Designing a minibinder for BolA-like protein 3

Our target is BolA-like protein 3, a small protein involved in mitochondrial iron-sulfur protein maturation. The site runs along the edge of its beta sheet and takes in the neighbouring helices and loops.

Here is the target sequence: MSTSCTCIGCISPLQRCLSTQTDGEVRIAKVLREKFPSASSLKVTDISGGCGAMYEIHIESSEFQGKKTVQQHQLVNQALKEEIQGMHGLRIFTGVPNQ

And here is our starting design, a minibinder of 94 residues: QDEDEKRKYVFVPLEDGKLDIINVKGLTKKEFKEKLKEFFKIMPPPVKDDKEFEENMKEYIKEEEDEENKEIIKENLKEVVEAFKEYLKEKKNQ

Predicted structure:
């Protein structure tokens, strides 16, 4: 009759599930990691409350070095061309890693 | 082939290596403006006013090398800027 002690808090798991990455965030991050395997920083955040409608993406990769901002954005846009079709929109932050 | 892919998206370049991409697929002009205003409410561009916003858009166009793409982006520029102006007016009327 003491099985309730094996859970961390009796009913608290719902809040922890809400704090984990969404399926959309995981899928987008996987695509970006495959396209930019040398990325030094990669973060994907669903900013639409988990609905998958809007994302904020931070990516730093040495592949961006020496490229104009438009060219950096084009690389990310092409990498996500399939995924963007299902979104309302996104914000992309591109950068070159510190040496 | 259905080749209207270029008009599915609006690109809003921002400072510091940032770009907004907004999906406008299949929208009428009225829906286009409303969707842009909803987007700006959620993700406000970090600019002082509509003039700075337009200048950022024009710089992005200068870097585009394909003349057809420039023309398409320029065509959207007027409506995108108008949507941002309306967003600012609605924000100030609060």
């Amino acid at each position: 009759m003491s099985t309730s002690c094996t859970c961390i808090g009796c009913i608290s798991p719902l809040q922890r599930c809400l704090s984990t990455q969404t399926d959309g965030e995981v899928r987008i991050a996987k695509v970006l990691r495959e396209k930019f395997p040398s990325a030094s920083s990669l973060k994907v955040t669903d900013i639409s409350g988990g609905c998958g409608a809007m994302y904020e993406i931070h990516i730093e990769s040495s592949e961006f070095q020496g490229k104009k901002t438009v060219q950096q954005h084009q690389l990310v846009n092409q990498a996500l061309k399939e995924e963007i079709q299902g979104m309302h929109g996104l914000r992309i932050f591109t950068g070159v890693p510190n040496q | 082939q259905d080749e209207d892919e270029k008009r599915k998206y609006v690109f809003v370049p921002l400072e510091d290596g940032k770009l907004d991409i907004i999906n406008v697929k299949g929208l009428t002009k009225k829906e286009f403006k409303e969707k842009l205003k909803e987007f700006f409410k959620i993700m406000p561009p970090p600019v002082k006013d509509d003039k700075e916003f337009e200048e950022n858009m024009k710089e992005y166009i200068k870097e585009e090398e394909d003349e057809e793409n420039k023309e398409i982006i320029k065509e959207n520029l007027k409506e995108v800027v108008e949507a941002f102006k309306e967003y600012l007016k609605e924000k100030k009327n609060q």

The binder's second strand pairs with the target's sheet, while its helices rest on either side. Every structure we discuss is predicted, and every statement about binding is inferred from those predictions rather than measured. A script chooses the replacements, and each candidate is built on, and compared with, the best design so far, which we call the working design.

Candidate 1. We begin with F11L, E15K and D16N. Of the original residues, only Phe11, on the binder's first strand, has a steady contact, against target Asn77. Predicted binding is improved, and this becomes the working design. Leu11 gives up that contact, Asn16 grazes target Phe93, and binder Tyr60 now reaches target His73. An aromatic ring at position 11 seems dispensable, though we cannot say which replacement helps.

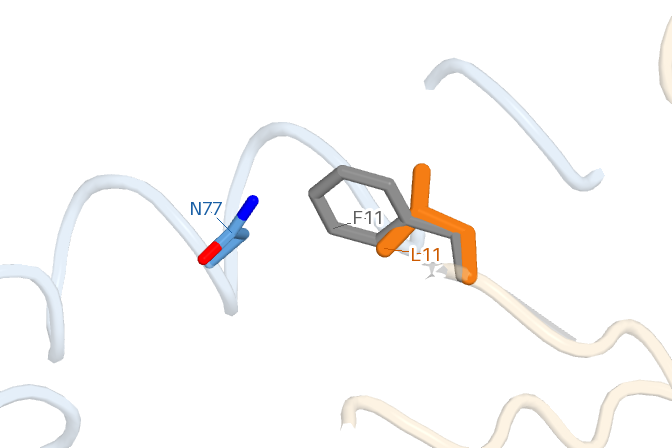
F11L, with the old side chain in gray, the new one in orange and target Asn77 in blue. The close-ups each come from a single predicted structure, whose polar contacts are dashed; a bond that most other predictions lack is treated as absent in the text.

Candidate 2. Next come L14D, D20Y and M43W. All three original residues touch target Arg91: Asp20 forms a salt bridge with it, and Met43 adds a backbone hydrogen bond while also covering target Ile47 and Met54. This candidate is predicted to bind far worse, so we set it aside. Tyr20 and Trp43 still contact the arginine, but Asp14 does not, and the salt bridge disappears along with the hydrogen bonds from binder positions 43 and 44. Dismantling the arginine's surroundings is the likely cause.

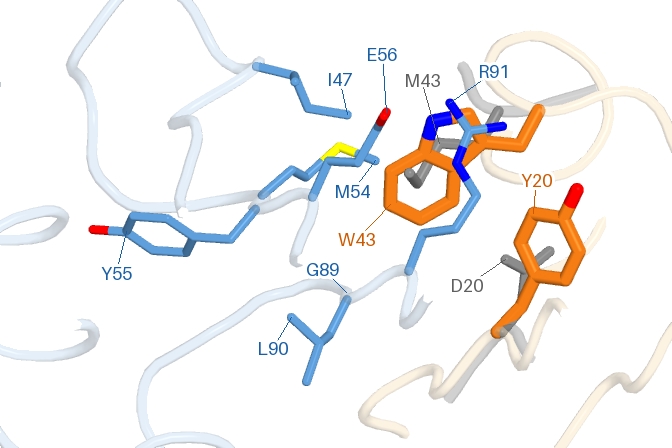
M43W and D20Y, with target residues including Ile47, Met54 and Arg91.

Candidate 3. Now consider L19V, K35E and F39L. Leu19 pairs its backbone with target Ile92 and lies against that residue and His73; Lys35 touches target His88, and Phe39 covers target Met54 and Gly89. Predicted binding is greatly reduced, and the working design stays. The binder cannot be placed reliably, so we have no new contacts to inspect. Shrinking two hydrophobic interface residues at once may remove too much support.

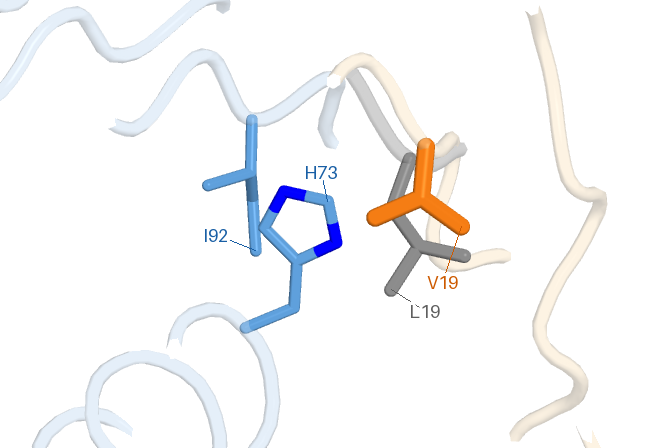
L19V, shown with target His73 and Ile92.

Candidate 4. Here we have I22Y and E63W. Ile22 only skims target His88 and Gly89, while Glu63, on the binder's third helix, rests on target Val70. The pair sharply reduces predicted binding and is dropped. Tyr22 remains peripheral, Trp63 lies against target Lys68 instead, and binder Lys35 and Phe39 lose their respective contacts with target His88 and Gly89. Added bulk may disturb the fit at either location.

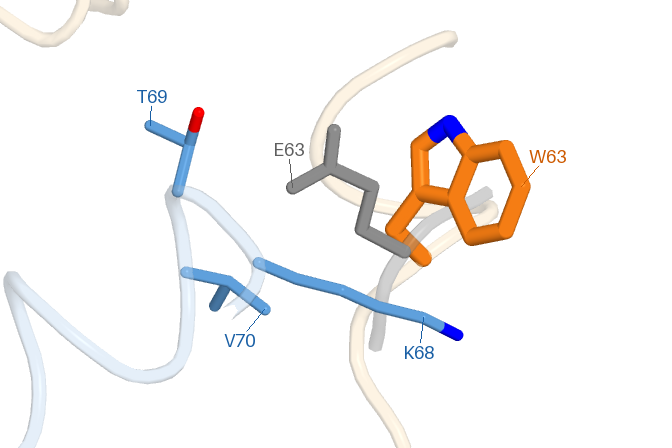
E63W beside target Lys68, Thr69 and Val70.

Candidate 5. The replacements are N23Q and E38K. Asn23 hydrogen-bonds to the backbone of target Gln85 and Met87 and pairs with His88, which binder Glu38 just brushes. Predicted binding is reduced, and we keep neither. Gln23 retains the bonds to Gln85 and His88 but loses Met87, Lys38 has no lasting contact, and binder Tyr9 leaves target Ile84. Glutamine's extra methylene plausibly puts its amide out of register with the target backbone.

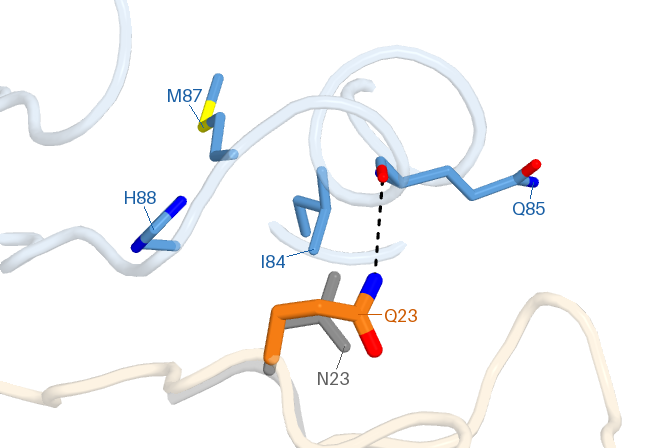
N23Q among target Ile84, Gln85, Met87 and His88.

Candidate 6. We turn to L36V and K89E, in the binder's second and fourth helices, where neither original residue steadily touches the target. This candidate is predicted to bind better, and both replacements go forward. The new residues make no steady contact either, so the contacts do not explain the gain. An effect on the binder's own packing or charge is possible.

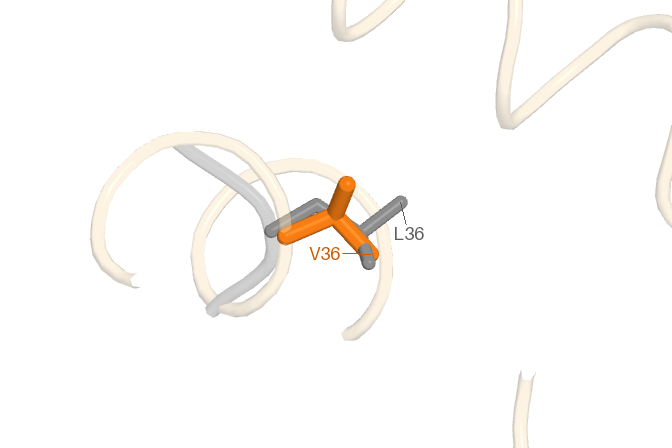
L36V, with no target residue near enough to be drawn.

Candidate 7. Take K18Q and N69K. Lys18, on the pairing strand, lies against target Phe93, and Asn69 sits at the fringe of target Gln74. Together they reduce predicted binding, leaving the working design as it is. Gln18 still meets Phe93 and Lys69 still grazes Gln74. With so little changed in the contacts, we cannot assign the loss to either replacement.

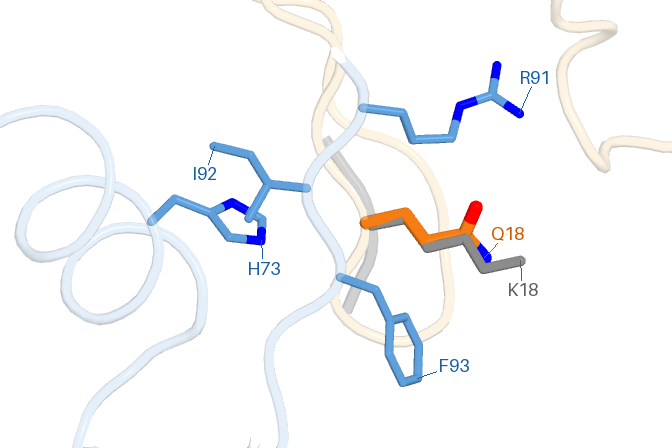
K18Q with target His73, Arg91, Ile92 and Phe93.

Candidate 8. This one combines Y9F, K18Q and E65D. Tyr9 touches target Ile84, Lys18 touches target Phe93, and Glu65 forms a salt bridge with target Lys68. It is predicted to bind worse and is not kept. Phe9 and Gln18 add contacts with target Gln85 and Arg91, but Asp65 loses the salt bridge and merely brushes target Gln71. The side chains of binder Leu14 and Leu19 also leave target Arg91 and Ile92. These losses may outweigh the additions.

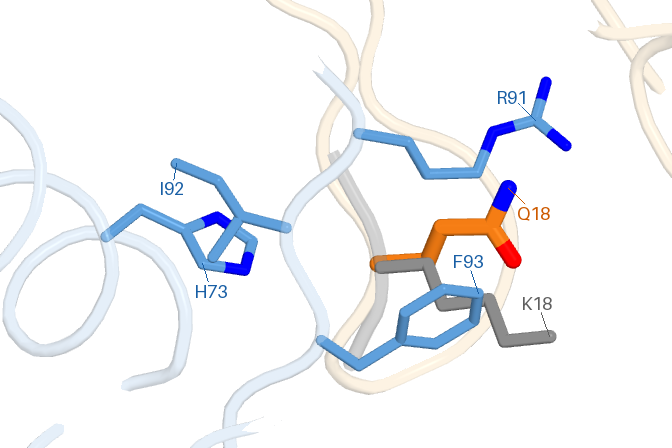
K18Q near target His73 and the strand from Arg91 to Phe93.

Candidate 9. Now we have Q1S, K18Q and E63D. Gln1 has no steady partner, Lys18 rests on target Phe93, and Glu63 on target Val70. Predicted binding is improved, and all three enter the working design. Ser1 stays free and Gln18 keeps Phe93, while Asp63 now lies against target Lys68 and forms a salt bridge with it. That charge pair is an attractive explanation, especially as K18Q also appears in two poorer candidates, but E63D is not tested alone.

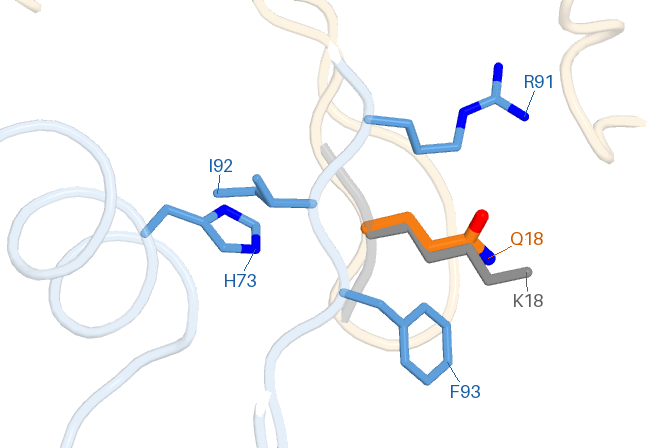
K18Q, shown alongside target Phe93, Ile92, Arg91 and His73.

Candidate 10. Next are two loop replacements, D2N and E64L. Asp2 has no regular target contact, whereas Glu64 leans on target Val70. We see a large reduction in predicted binding and discard both. Asn2 finds no partner, and Leu64 hardly reaches Val70. Binder Leu14, Phe39 and Met43 also lose target Arg91, Leu90 and Glu56, respectively. This suggests a wider shift in the fit; a more hydrophobic residue need not pack better.

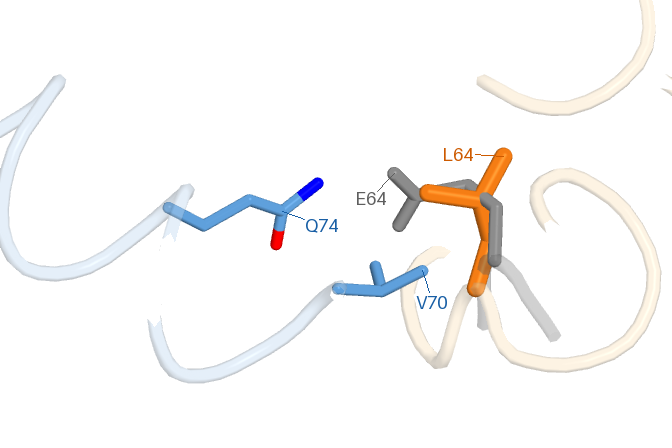
E64L with target Val70 and Gln74.

Candidate 11. Here D2N comes with V12I and N69K. Asp2 and Val12 lack steady target contacts, and Asn69 lightly touches target Gln74. The candidate is predicted to bind worse, so the working design stands. Asn2 and Ile12 stay off the target, Lys69 skims target Gln74 and Asn77, and binder Lys35 picks up target His88. Both candidates with N69K so far fare worse, which casts suspicion on it, although the contacts offer no clear mechanism.

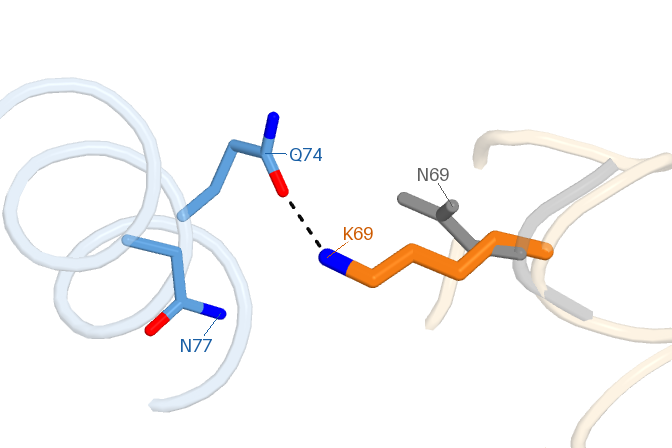
N69K beside target Gln74 and Asn77.

Candidate 12. Consider N16K and N69E, which put charges where two asparagines graze target Phe93 and Gln74. Predicted binding is strongly reduced, and neither is retained. Lys16 now brushes target Thr69, and Glu69 remains marginal. Next to position 16, binder Gly17 loses its backbone hydrogen bond to target His73, and target Ile92 trades the side chain of binder Leu19 for Ile21. The loop leading into the pairing strand may be disturbed, though position 69 could contribute too.

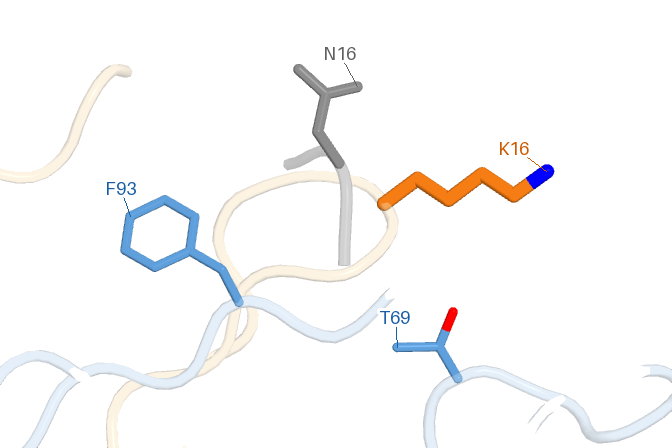
N16K with target Thr69 and Phe93.

Candidate 13. We move to Y9H and I42W. Tyr9 lies against target Ile84, and Ile42 against target Met54. This combination is predicted to bind much worse and is set aside. His9 has no stable contact. Trp42 still meets Met54, but its binder neighbours Phe39 and Met43 lose target Leu90 and Glu56, despite some gains elsewhere. Histidine may be too small and polar to cover Ile84, and tryptophan may crowd its patch.

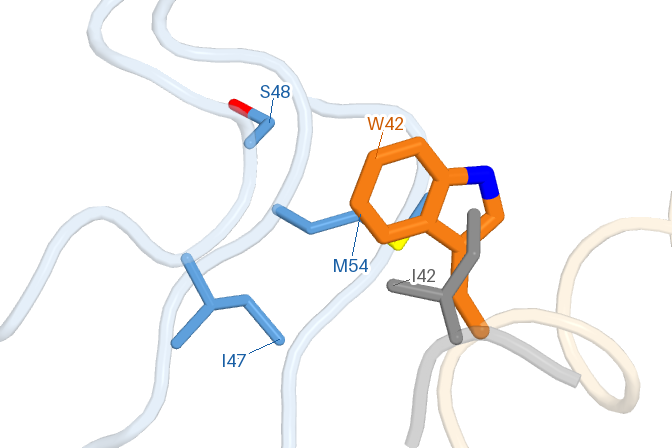
I42W near target Ile47, Ser48 and Met54.

Candidate 14. Both Y60T and D63M lie on the binder's third helix. Tyr60 contacts target Val70 and His73, hydrogen-bonding to the latter, and Asp63 has its salt bridge with target Lys68. Predicted binding is greatly reduced, and we keep the working design. Thr60 only grazes Val70, while Met63 skims Lys68 and Val70. Threonine probably lacks the reach of tyrosine, and methionine cannot supply the charge, so the helix loses two attachments together.

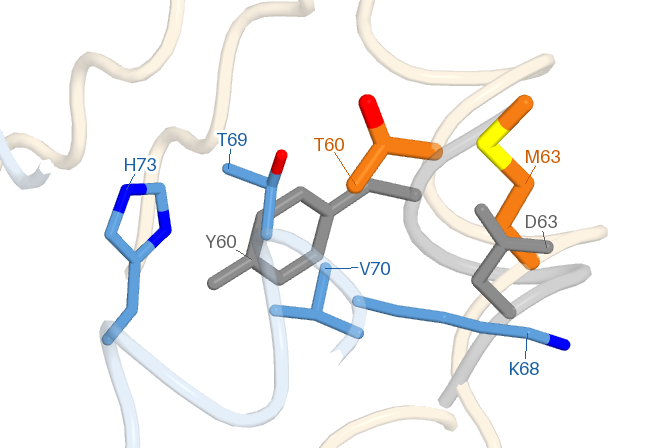
Y60T and D63M with target Lys68, Thr69, Val70 and His73.

Candidate 15. Now take D2N, V47I and F53L, all at binder positions without steady target contacts. Predicted binding is essentially unchanged, and the working design stays. The new residues also remain off the target, while binder Lys35 and Asp63 gain target His88 and Val70. D2N appears tolerable here, which points toward its companions as the trouble in candidates 10 and 11.

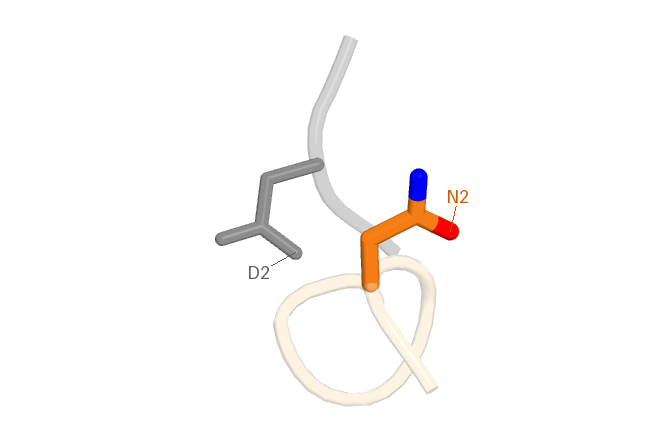
D2N, with the old binder laid onto the new pose and no target residue close enough to draw.

Candidate 16. Here L11F restores the starting phenylalanine, alongside E38D and F53L. None of the three outgoing residues holds a contact with the target. The candidate is predicted to bind about as well as the working design and is not adopted. Phe11 just brushes target Asn77, Asp38 and Leu53 have no steady partners, and binder Lys35 and Asp63 again gain target His88 and Val70. This fits the idea that the ring at position 11 contributes little.

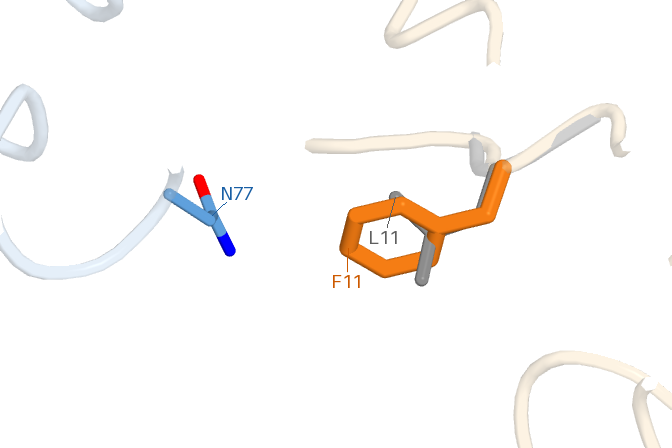
L11F beside target Asn77.

The best design overall is therefore candidate 9, which carries F11L, E15K, D16N, L36V, K89E, Q1S, K18Q and E63D. It is predicted to bind far better than the starting design, and its interface is modelled with confidence.

Here is its sequence: SDEDEKRKYVLVPLKNGQLDIINVKGLTKKEFKEKVKEFFKIMPPPVKDDKEFEENMKEYIKDEEDEENKEIIKENLKEVVEAFKEYLEEKKNQ

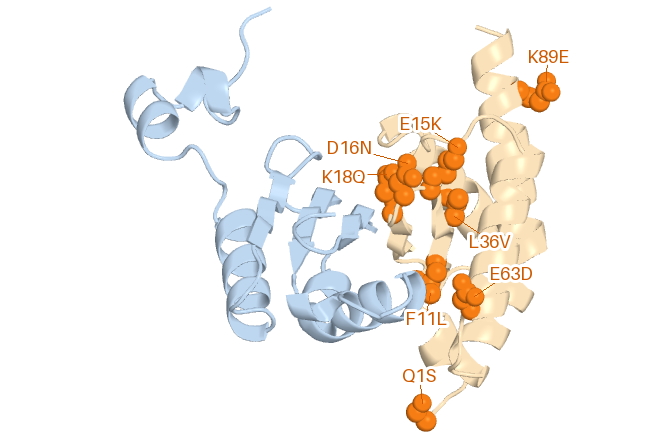
The whole final complex, with the target in pale blue, the binder in pale orange and side chains that differ from the start as orange spheres.

So what does this target want from a binder? The predictions favor a strand that extends its sheet, with binder Gly17, Leu19, Ile21 and Asn23 pairing with the backbone of target Thr94, Ile92, Leu90 and His88. Leu19 and Ile21 supply aliphatic packing, and the short amide of Asn23 reaches the backbone of target Gln85 and Met87. Around target Arg91, they favor an acid at binder position 20, leucine at 14, and backbone hydrogen bonds from 43 and 44.

On one flank, the favored design covers target Met54 with hydrophobic Phe39, Ile42 and Met43. On the other, it sets Tyr9 against target Ile84, Tyr60 against target Val70 and His73, and Glu64 against Val70, with Asp63 offering a negative charge to target Lys68.

The predictions argue against adding large aromatics at binder positions 20, 22, 42, 43 or 63, shrinking the side chains at 19, 39 or 60, lengthening Asn23, placing a charge at 69, or giving up the salt bridges. Because every candidate changes several residues, each of these preferences remains an inference from combinations.